Substitutions in a nanobody against 4-oxalocrotonate tautomerase

The target is 4-oxalocrotonate tautomerase from Micrococcaceae: MQILTEIRVNQPTEIDEKLEAAVRAAHEDARTKGKHGVLVIRRSFEHYSVLLSPDVPFGQTYERDQAMRN

The starting nanobody, numbered sequentially rather than by an antibody scheme: EVQLLESGGGEVQPGGSLRLSCAASGFSGGFNLYHWYRQAPGKQREWVSTIIGDGGTYYAESVKGRFTISRDNAKNTLYLQMSSLRAEDTAVYYCARLQYGPVAETVWGQGTLVTVKP

Folding the sequences together gives this model.
């Protein structure tokens, strides 16, 4: 898997806009490569990774939550 | 159909309390990032609070200590408990959530009006 965008935010208000932009760009990139969907990983409350994954169907976005819960 | 529907707005005296609700339906997947925003007449929409998935809560400085965001996952419902209300809290309050699909898109509710009478 190749990470396309790392998103780090200082404020929650930044999360949706940055994710929208990164997911849009990732789907466009996937269209040129033809096989993978988009995976969004929440690494912490302030840190997200957006990547193309062979485990996600083309044209879809899946998510994985790795943020600590305790 | 994805949908957010706010309720619980109304008129209240300064120092009073209200609890807003936001019923969510049709969403699947995602981190369950829910937001409250508000828009006073003639002003830009302002972020109020965010709840992230299983527990992180965040507040605008102007509402810290007075507002509490929460959710009931079994009912798919988001809440905003507002206390110590002030005239400047008068606004239409909106809930919002990011919906993932072929493109990510923020979904907004219709809004519920809160009026704090002087």
């Amino acid at each position: 898997m190749q990470i396309l965008t790392e998103i780090r935010v200082n404020q929650p208000t930044e999360i949706d806009e940055k994710l929208e932009a990164a997911v849009r760009a990732a789907h466009e990139d996937a269209r040129t490569k033809g096989k993978h969907g988009v995976l969004v990983i929440r690494r912490s409350f302030e840190h997200y990774s957006v990547l193309l994954s062979p485990d996600v169907p083309f044209g879809q976005t899946y998510e994985r939550d790795q943020a600590m819960r305790n | 159909e994805v949908q957010l529907l706010e309720s619980g707005g109304g008129e209240v005296q300064p120092g009073g309390s209200l609890r807003l609700s936001c019923a969510a339906s049709g969403f699947s997947g995602g981190f369950n990032l829910y937001h409250w925003y508000r828009q006073a007449p003639g002003k830009q929409r302002e972020w109020v609070s965010t709840i992230i998935g299983d527990g992180g809560t965040y507040y605008a400085e102007s509402v810290k200590g007075r507002f509490t965001i929460s959710r009931d996952n079994a009912k798919n419902t988001l809440y905003l408990q507002m206390s110590s209300l002030r005239a400047e809290d008068t606004a239409v309050y909106y809930c919002a959530r990011l919906q993932y699909g072929p493109v990510a898109e923020t979904v907004w509710g219709q809004g519920t009006l809160v009026t704090v009478k002087p």

Every structure and binding outcome here is computed, not measured.

1. Problem: If I introduce Y58V in the binder's CDR2, does binding go down? Solution: Yes, predicted binding drops. Binder Tyr58 rests against target Pro12, whereas the valine variant cannot be placed reliably. A short, branched side chain may lack the necessary reach. The starting design remains the running best.

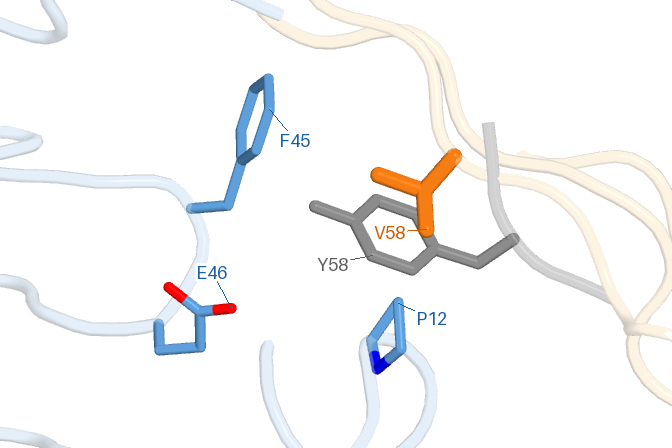
Y58V near target Pro12, Phe45 and Glu46, with the old side chain gray, the new one orange and target residues blue. Only one of the repeated predictions is pictured each time, with dashes for its possible hydrogen bonds; only those that persist from model to model count as bonds in the text.

2. Problem: True or false: the G55N variant, altered in CDR2, binds less tightly than the running best. Solution: False; it is predicted to bind more tightly, and G55N is carried forward. Neither residue touches the target steadily at this step. Binder Ile52, Leu98 and Gly101 even lose contact with target Phe45, Glu20 and Thr61, respectively, so the contacts leave the gain unexplained.

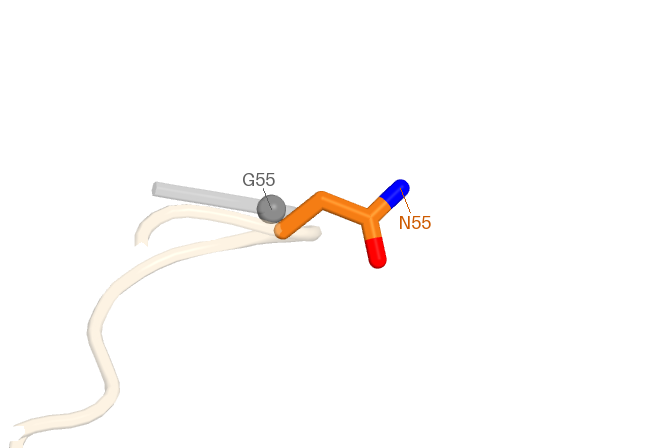
G55N, with no target residue close enough to draw.

3. Problem: Is the T106N variant, altered in CDR3, the better binder here? Solution: No, it is predicted to be far worse. Binder Thr106 hydrogen-bonds to target Asp16 and Glu20, and its backbone also bonds to Glu20. Asparagine leaves the binding arrangement uncertain. It too is polar, so these helical acids probably need the particular geometry of threonine's hydroxyl.

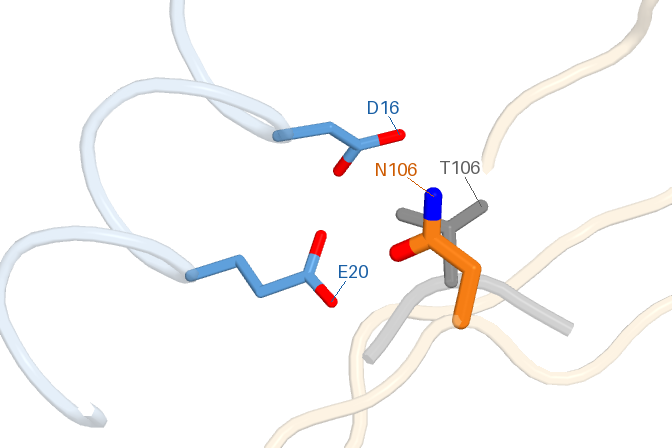
T106N beside target Asp16 and Glu20.

4. Problem: How would you describe the impact of D54V, in CDR2, on binding? Solution: Strongly negative, by prediction. Binder Asp54 only grazes target Met68, and the valine variant yields no dependable complex. So slight a contact hardly explains the loss. Charge may matter, since Asp54 forms a salt bridge with target Arg69 in the starting design.

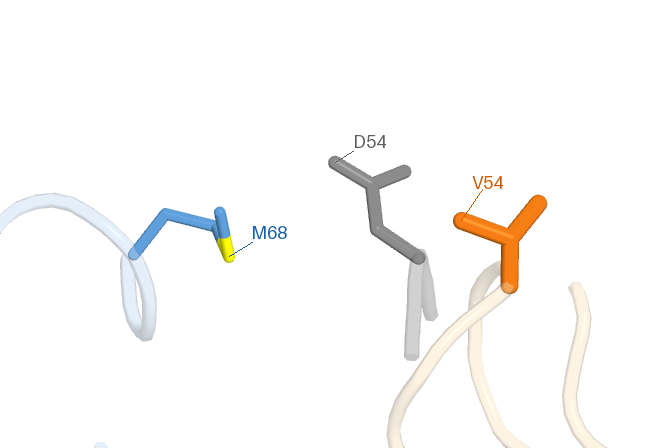
D54V near target Met68, with the variant laid onto the earlier design's pose.

5. Problem: What does Y58F do to affinity? Solution: It has no discernible computed effect, and the running best stands. Binder Phe58 keeps tyrosine's packing against target Pro12 and adds target Phe45. The hydroxyl appears dispensable, and the added contact brings no evident benefit.

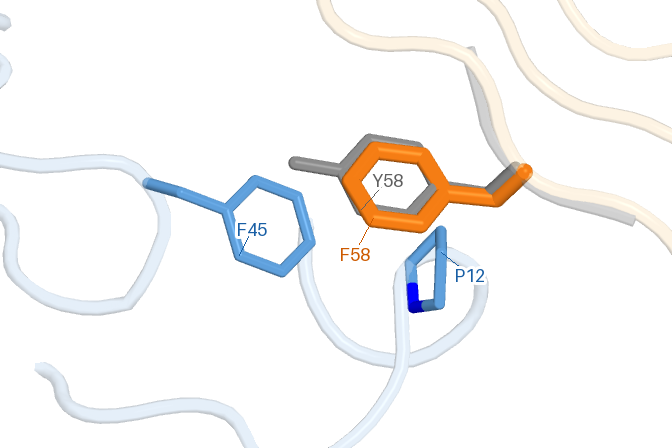
Y58F beside target Pro12 and Phe45.

6. Problem: So if I introduce Y58K, does binding go down? Solution: No, predicted binding goes up, and Y58K joins the running best. Binder Lys58 retains target Pro12 and reaches Phe45, plausibly through a long hydrocarbon stem that valine lacks. Phenylalanine does likewise, so this cannot be the whole explanation. New packing elsewhere may contribute: binder Tyr37 meets target Thr13, and binder Ile52 meets target Phe45 and Tyr48.

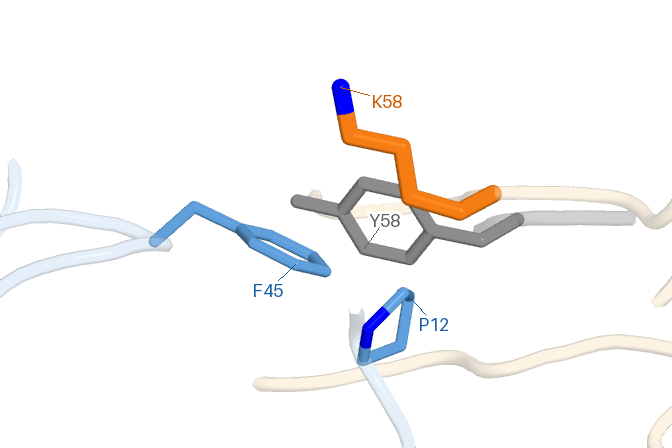
Y58K beside target Pro12 and Phe45.

7. Problem: True or false: Y100F, in CDR3, loosens binding relative to the running best. Solution: False; modelled binding tightens, and the substitution is kept. Both rings lie against target Val40, Thr61 and Glu63, while binder Ile52 loses target Tyr48. The contacts do not explain the gain, though removing the hydroxyl may make the ring less costly to bury.

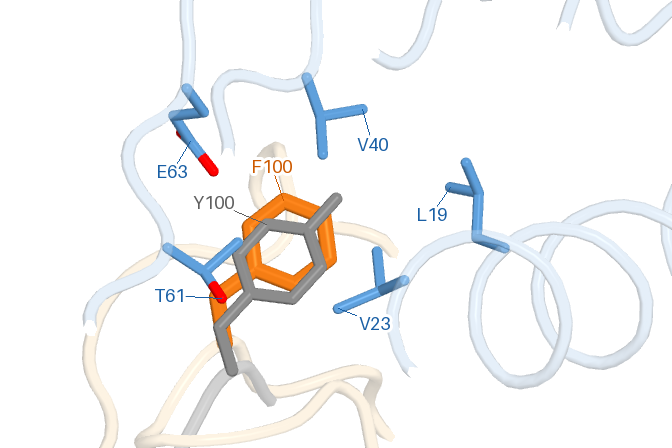
Y100F among target Leu19, Val23, Val40, Thr61 and Glu63.

8. Problem: Is the L98N variant, altered in CDR3, predicted to be the better binder? Solution: No, it is predicted to be much worse. Binder Leu98 just brushes target Asp16, Leu19 and Glu20, and with asparagine no trustworthy placement emerges. Even loose nonpolar cover over this helix may be valuable.

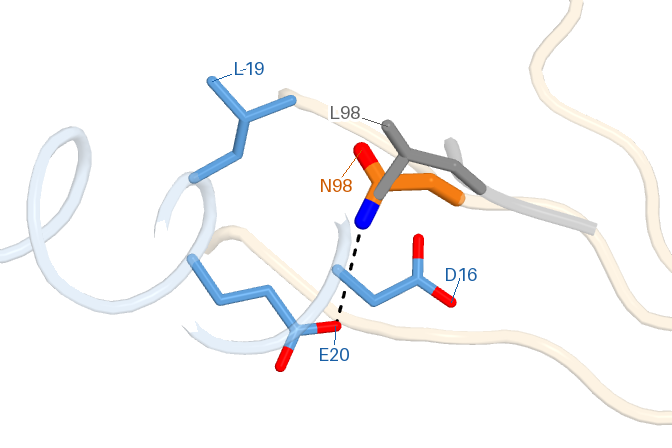
L98N beside target Asp16, Leu19 and Glu20.

9. Problem: How would you describe the impact of I52K, in CDR2? Solution: The expected impact is severely negative. Binder Ile52 sits against target Arg42 and Phe45. Lysine keeps Phe45, makes a backbone hydrogen bond to Arg42 and forms a salt bridge with target Glu46. However, binder Leu33 loses target Ile15, and binder Lys58 loses Phe45. The new polar bonds apparently cannot repay the disturbed packing.

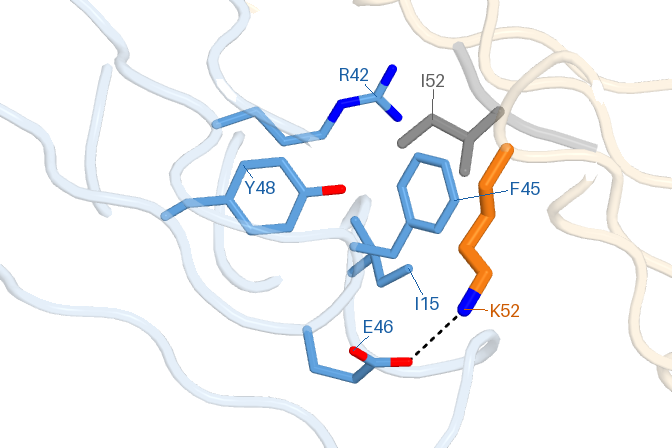
I52K among target Ile15, Arg42, Phe45, Glu46 and Tyr48.

10. Problem: What is the effect of F31L, in CDR1, on affinity? Solution: Predicted affinity is about the same, so binder Phe31 stays. Its ring lies across target Val40, Arg42, Tyr48, Glu63 and Asp65, and its backbone hydrogen-bonds to Glu63. Leucine gives up Val40 and Asp65 but keeps the rest, suggesting that these strands accept hydrophobic bulk without an aromatic ring.

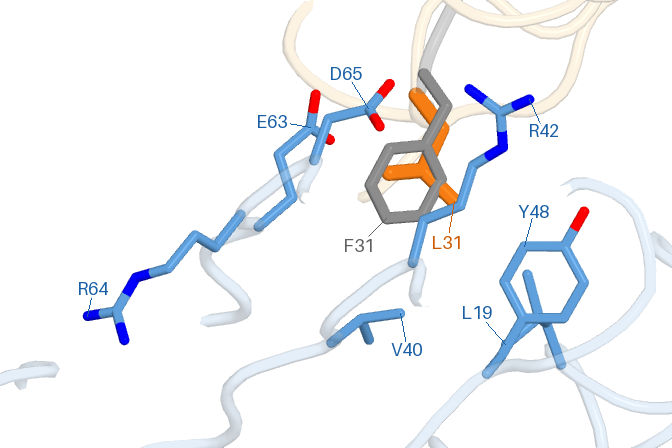
F31L among target Val40, Arg42, Tyr48, Glu63 and Asp65.

11. Problem: If I introduce F31H instead, does binding go down? Solution: Yes, computed binding drops sharply. Of phenylalanine's partners, binder His31 keeps only target Glu63, which it touches and hydrogen-bonds to. Binder Gly30 also loses its backbone bond to Glu63. A polar ring seems a poor replacement for nonpolar bulk here.

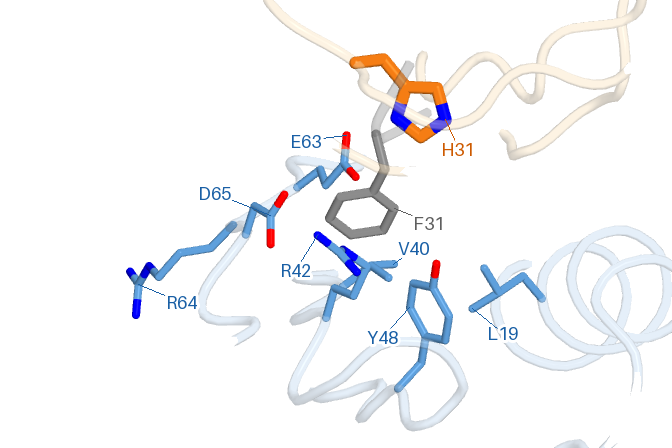
F31H among target Val40, Arg42, Tyr48, Glu63 and Asp65.

12. Problem: True or false: the F100N variant binds less tightly than the running best. Solution: True, it is predicted to bind less tightly. Binder Phe100 covers target Val40, Thr61 and Glu63, whereas asparagine finds no lasting partner. Binder Ala104 also slips off target Val23. The amide is probably too small and polar for this space between helix and strands.

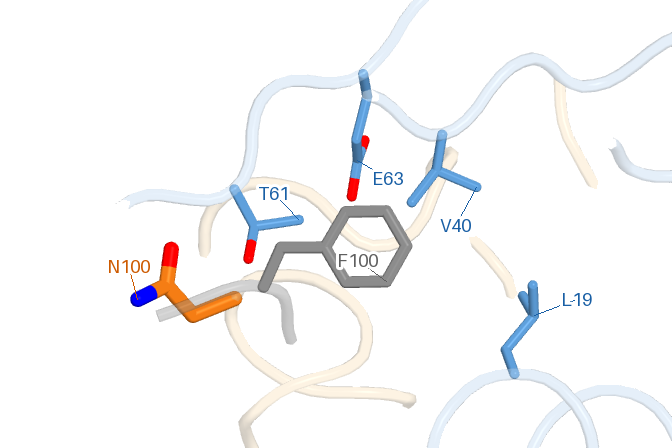
F100N near target Leu19, Val40, Thr61 and Glu63.

13. Problem: Is the F31P variant the better binder here? Solution: No, it is predicted to be far worse. Binder Pro31 merely skims target Glu63, forfeiting phenylalanine's broad packing and its backbone hydrogen bond. Proline's compact ring and missing backbone NH may both contribute. Closer packing of binder Leu98 against the target helix evidently fails to compensate.

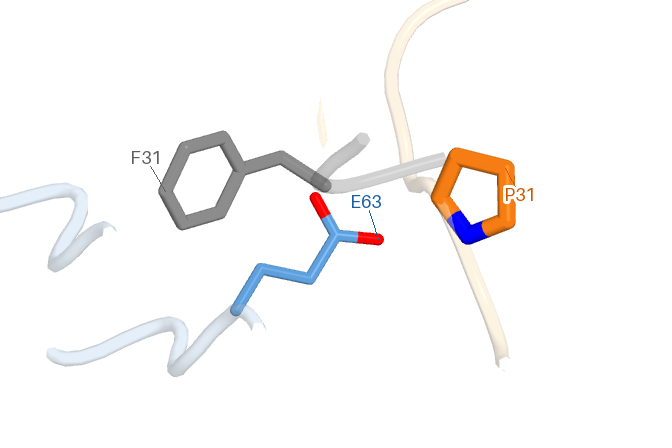
F31P near target Glu63, with the old binder laid onto the new pose.

14. Problem: How would you describe the impact of F31G? Solution: Heavily negative, as modelled. Binder Gly31 keeps only a faint touch on target Glu63, and binder Gly30 loses its bond there. Binder Asn32 now hydrogen-bonds to Glu63 and binder Lys58 pairs with target Glu46, but polar additions again seem unable to replace lost packing.

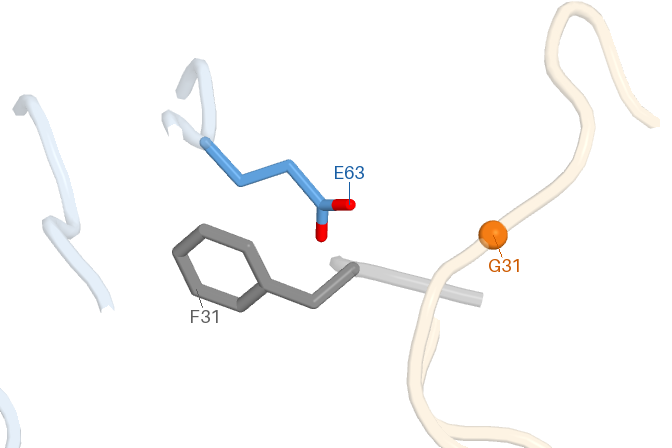
F31G near target Glu63, with the old binder laid onto the new pose.

15. Problem: How does P102N, in CDR3, affect affinity? Solution: No discernible effect is predicted, and binder Pro102 stays. Both residues hydrogen-bond to target His27 through the backbone, which may be why exchanging the side chain matters little.

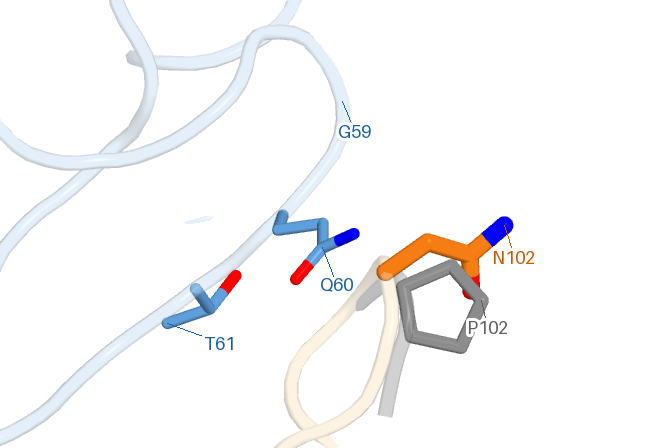
P102N near target Gly59, Gln60 and Thr61.

16. Problem: If I introduce L98F, does binding go down? Solution: No, predicted binding rises, and L98F enters the running best. Binder Phe98 presses against target Asp16, Leu19 and Glu20, which leucine scarcely reaches. Binder Phe100 gains target Val23 and binder Ile52 regains target Tyr48, although the bond to target His27 is lost. The larger nonpolar side chain probably fills space along the helix that leucine and asparagine cannot.

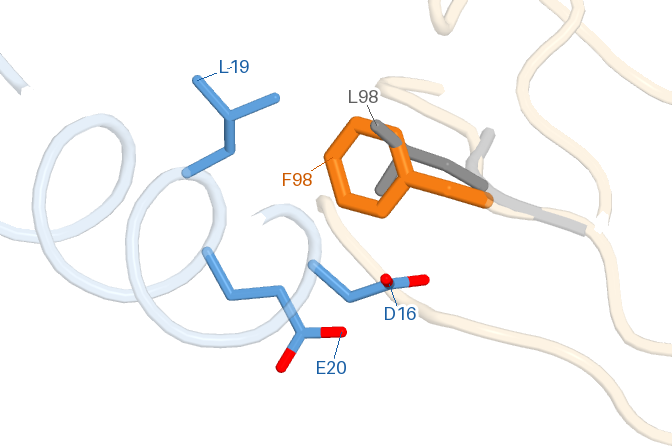
L98F beside target Asp16, Leu19 and Glu20.

17. Problem: True or false: the L33R variant, altered in CDR1, binds less tightly than the running best. Solution: True, its predicted binding is far weaker. Like leucine, binder Arg33 touches target Ile15. It adds a salt bridge to target Asp16 and hydrogen bonds to target Tyr48 and the Pro12 backbone, while binder His35, Ile52 and Asn55 lose packing against target Asp16, Tyr48 and Arg69, respectively. Burying a large charged group and unsettling its neighbours may cost more than the new bonds return.

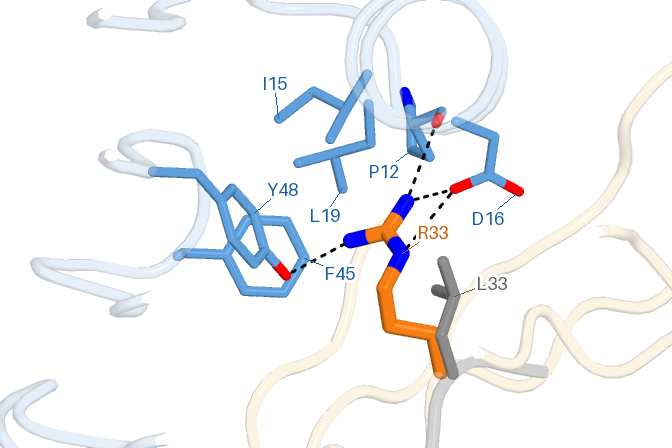
L33R among target Pro12, Ile15, Asp16, Leu19, Phe45 and Tyr48.

The best design overall carries G55N, Y58K, L98F and Y100F: EVQLLESGGGEVQPGGSLRLSCAASGFSGGFNLYHWYRQAPGKQREWVSTIIGDNGTKYAESVKGRFTISRDNAKNTLYLQMSSLRAEDTAVYYCARFQFGPVAETVWGQGTLVTVKP

Its interface is modelled with confidence, and it is predicted to bind far better than the start.

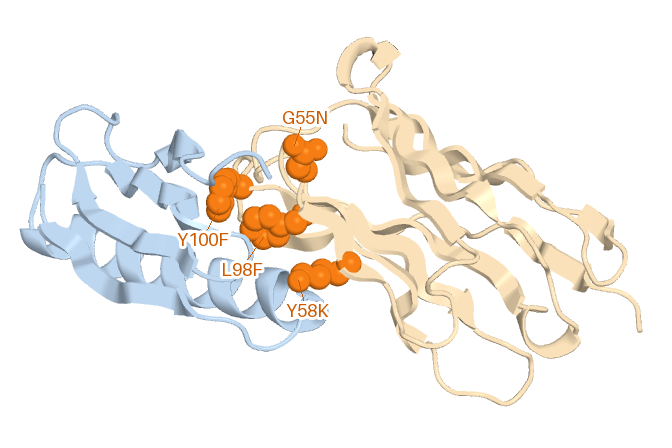
The final complex, with the target pale blue, the binder pale orange and side chains that differ from the start as orange spheres.

What, then, does this target want? The predictions favor nonpolar packing: phenylalanine or leucine at binder position 31 against the target's strands, phenylalanine at 98 along its helix, and phenylalanine at 100 between them. They prefer binder Leu33 and Ile52 to the positively charged replacements tried, and Thr106 to asparagine opposite target Asp16 and Glu20. In CDR2 they favor lysine at 58, against target Pro12 and Phe45, along with binder Asp54 and Asn55, whose roles are less clear.

They disfavor histidine, proline or glycine at binder position 31, asparagine at 98 or 100, and valine at 54 or 58. In these models, a new hydrogen bond or salt bridge is a poor trade for established packing.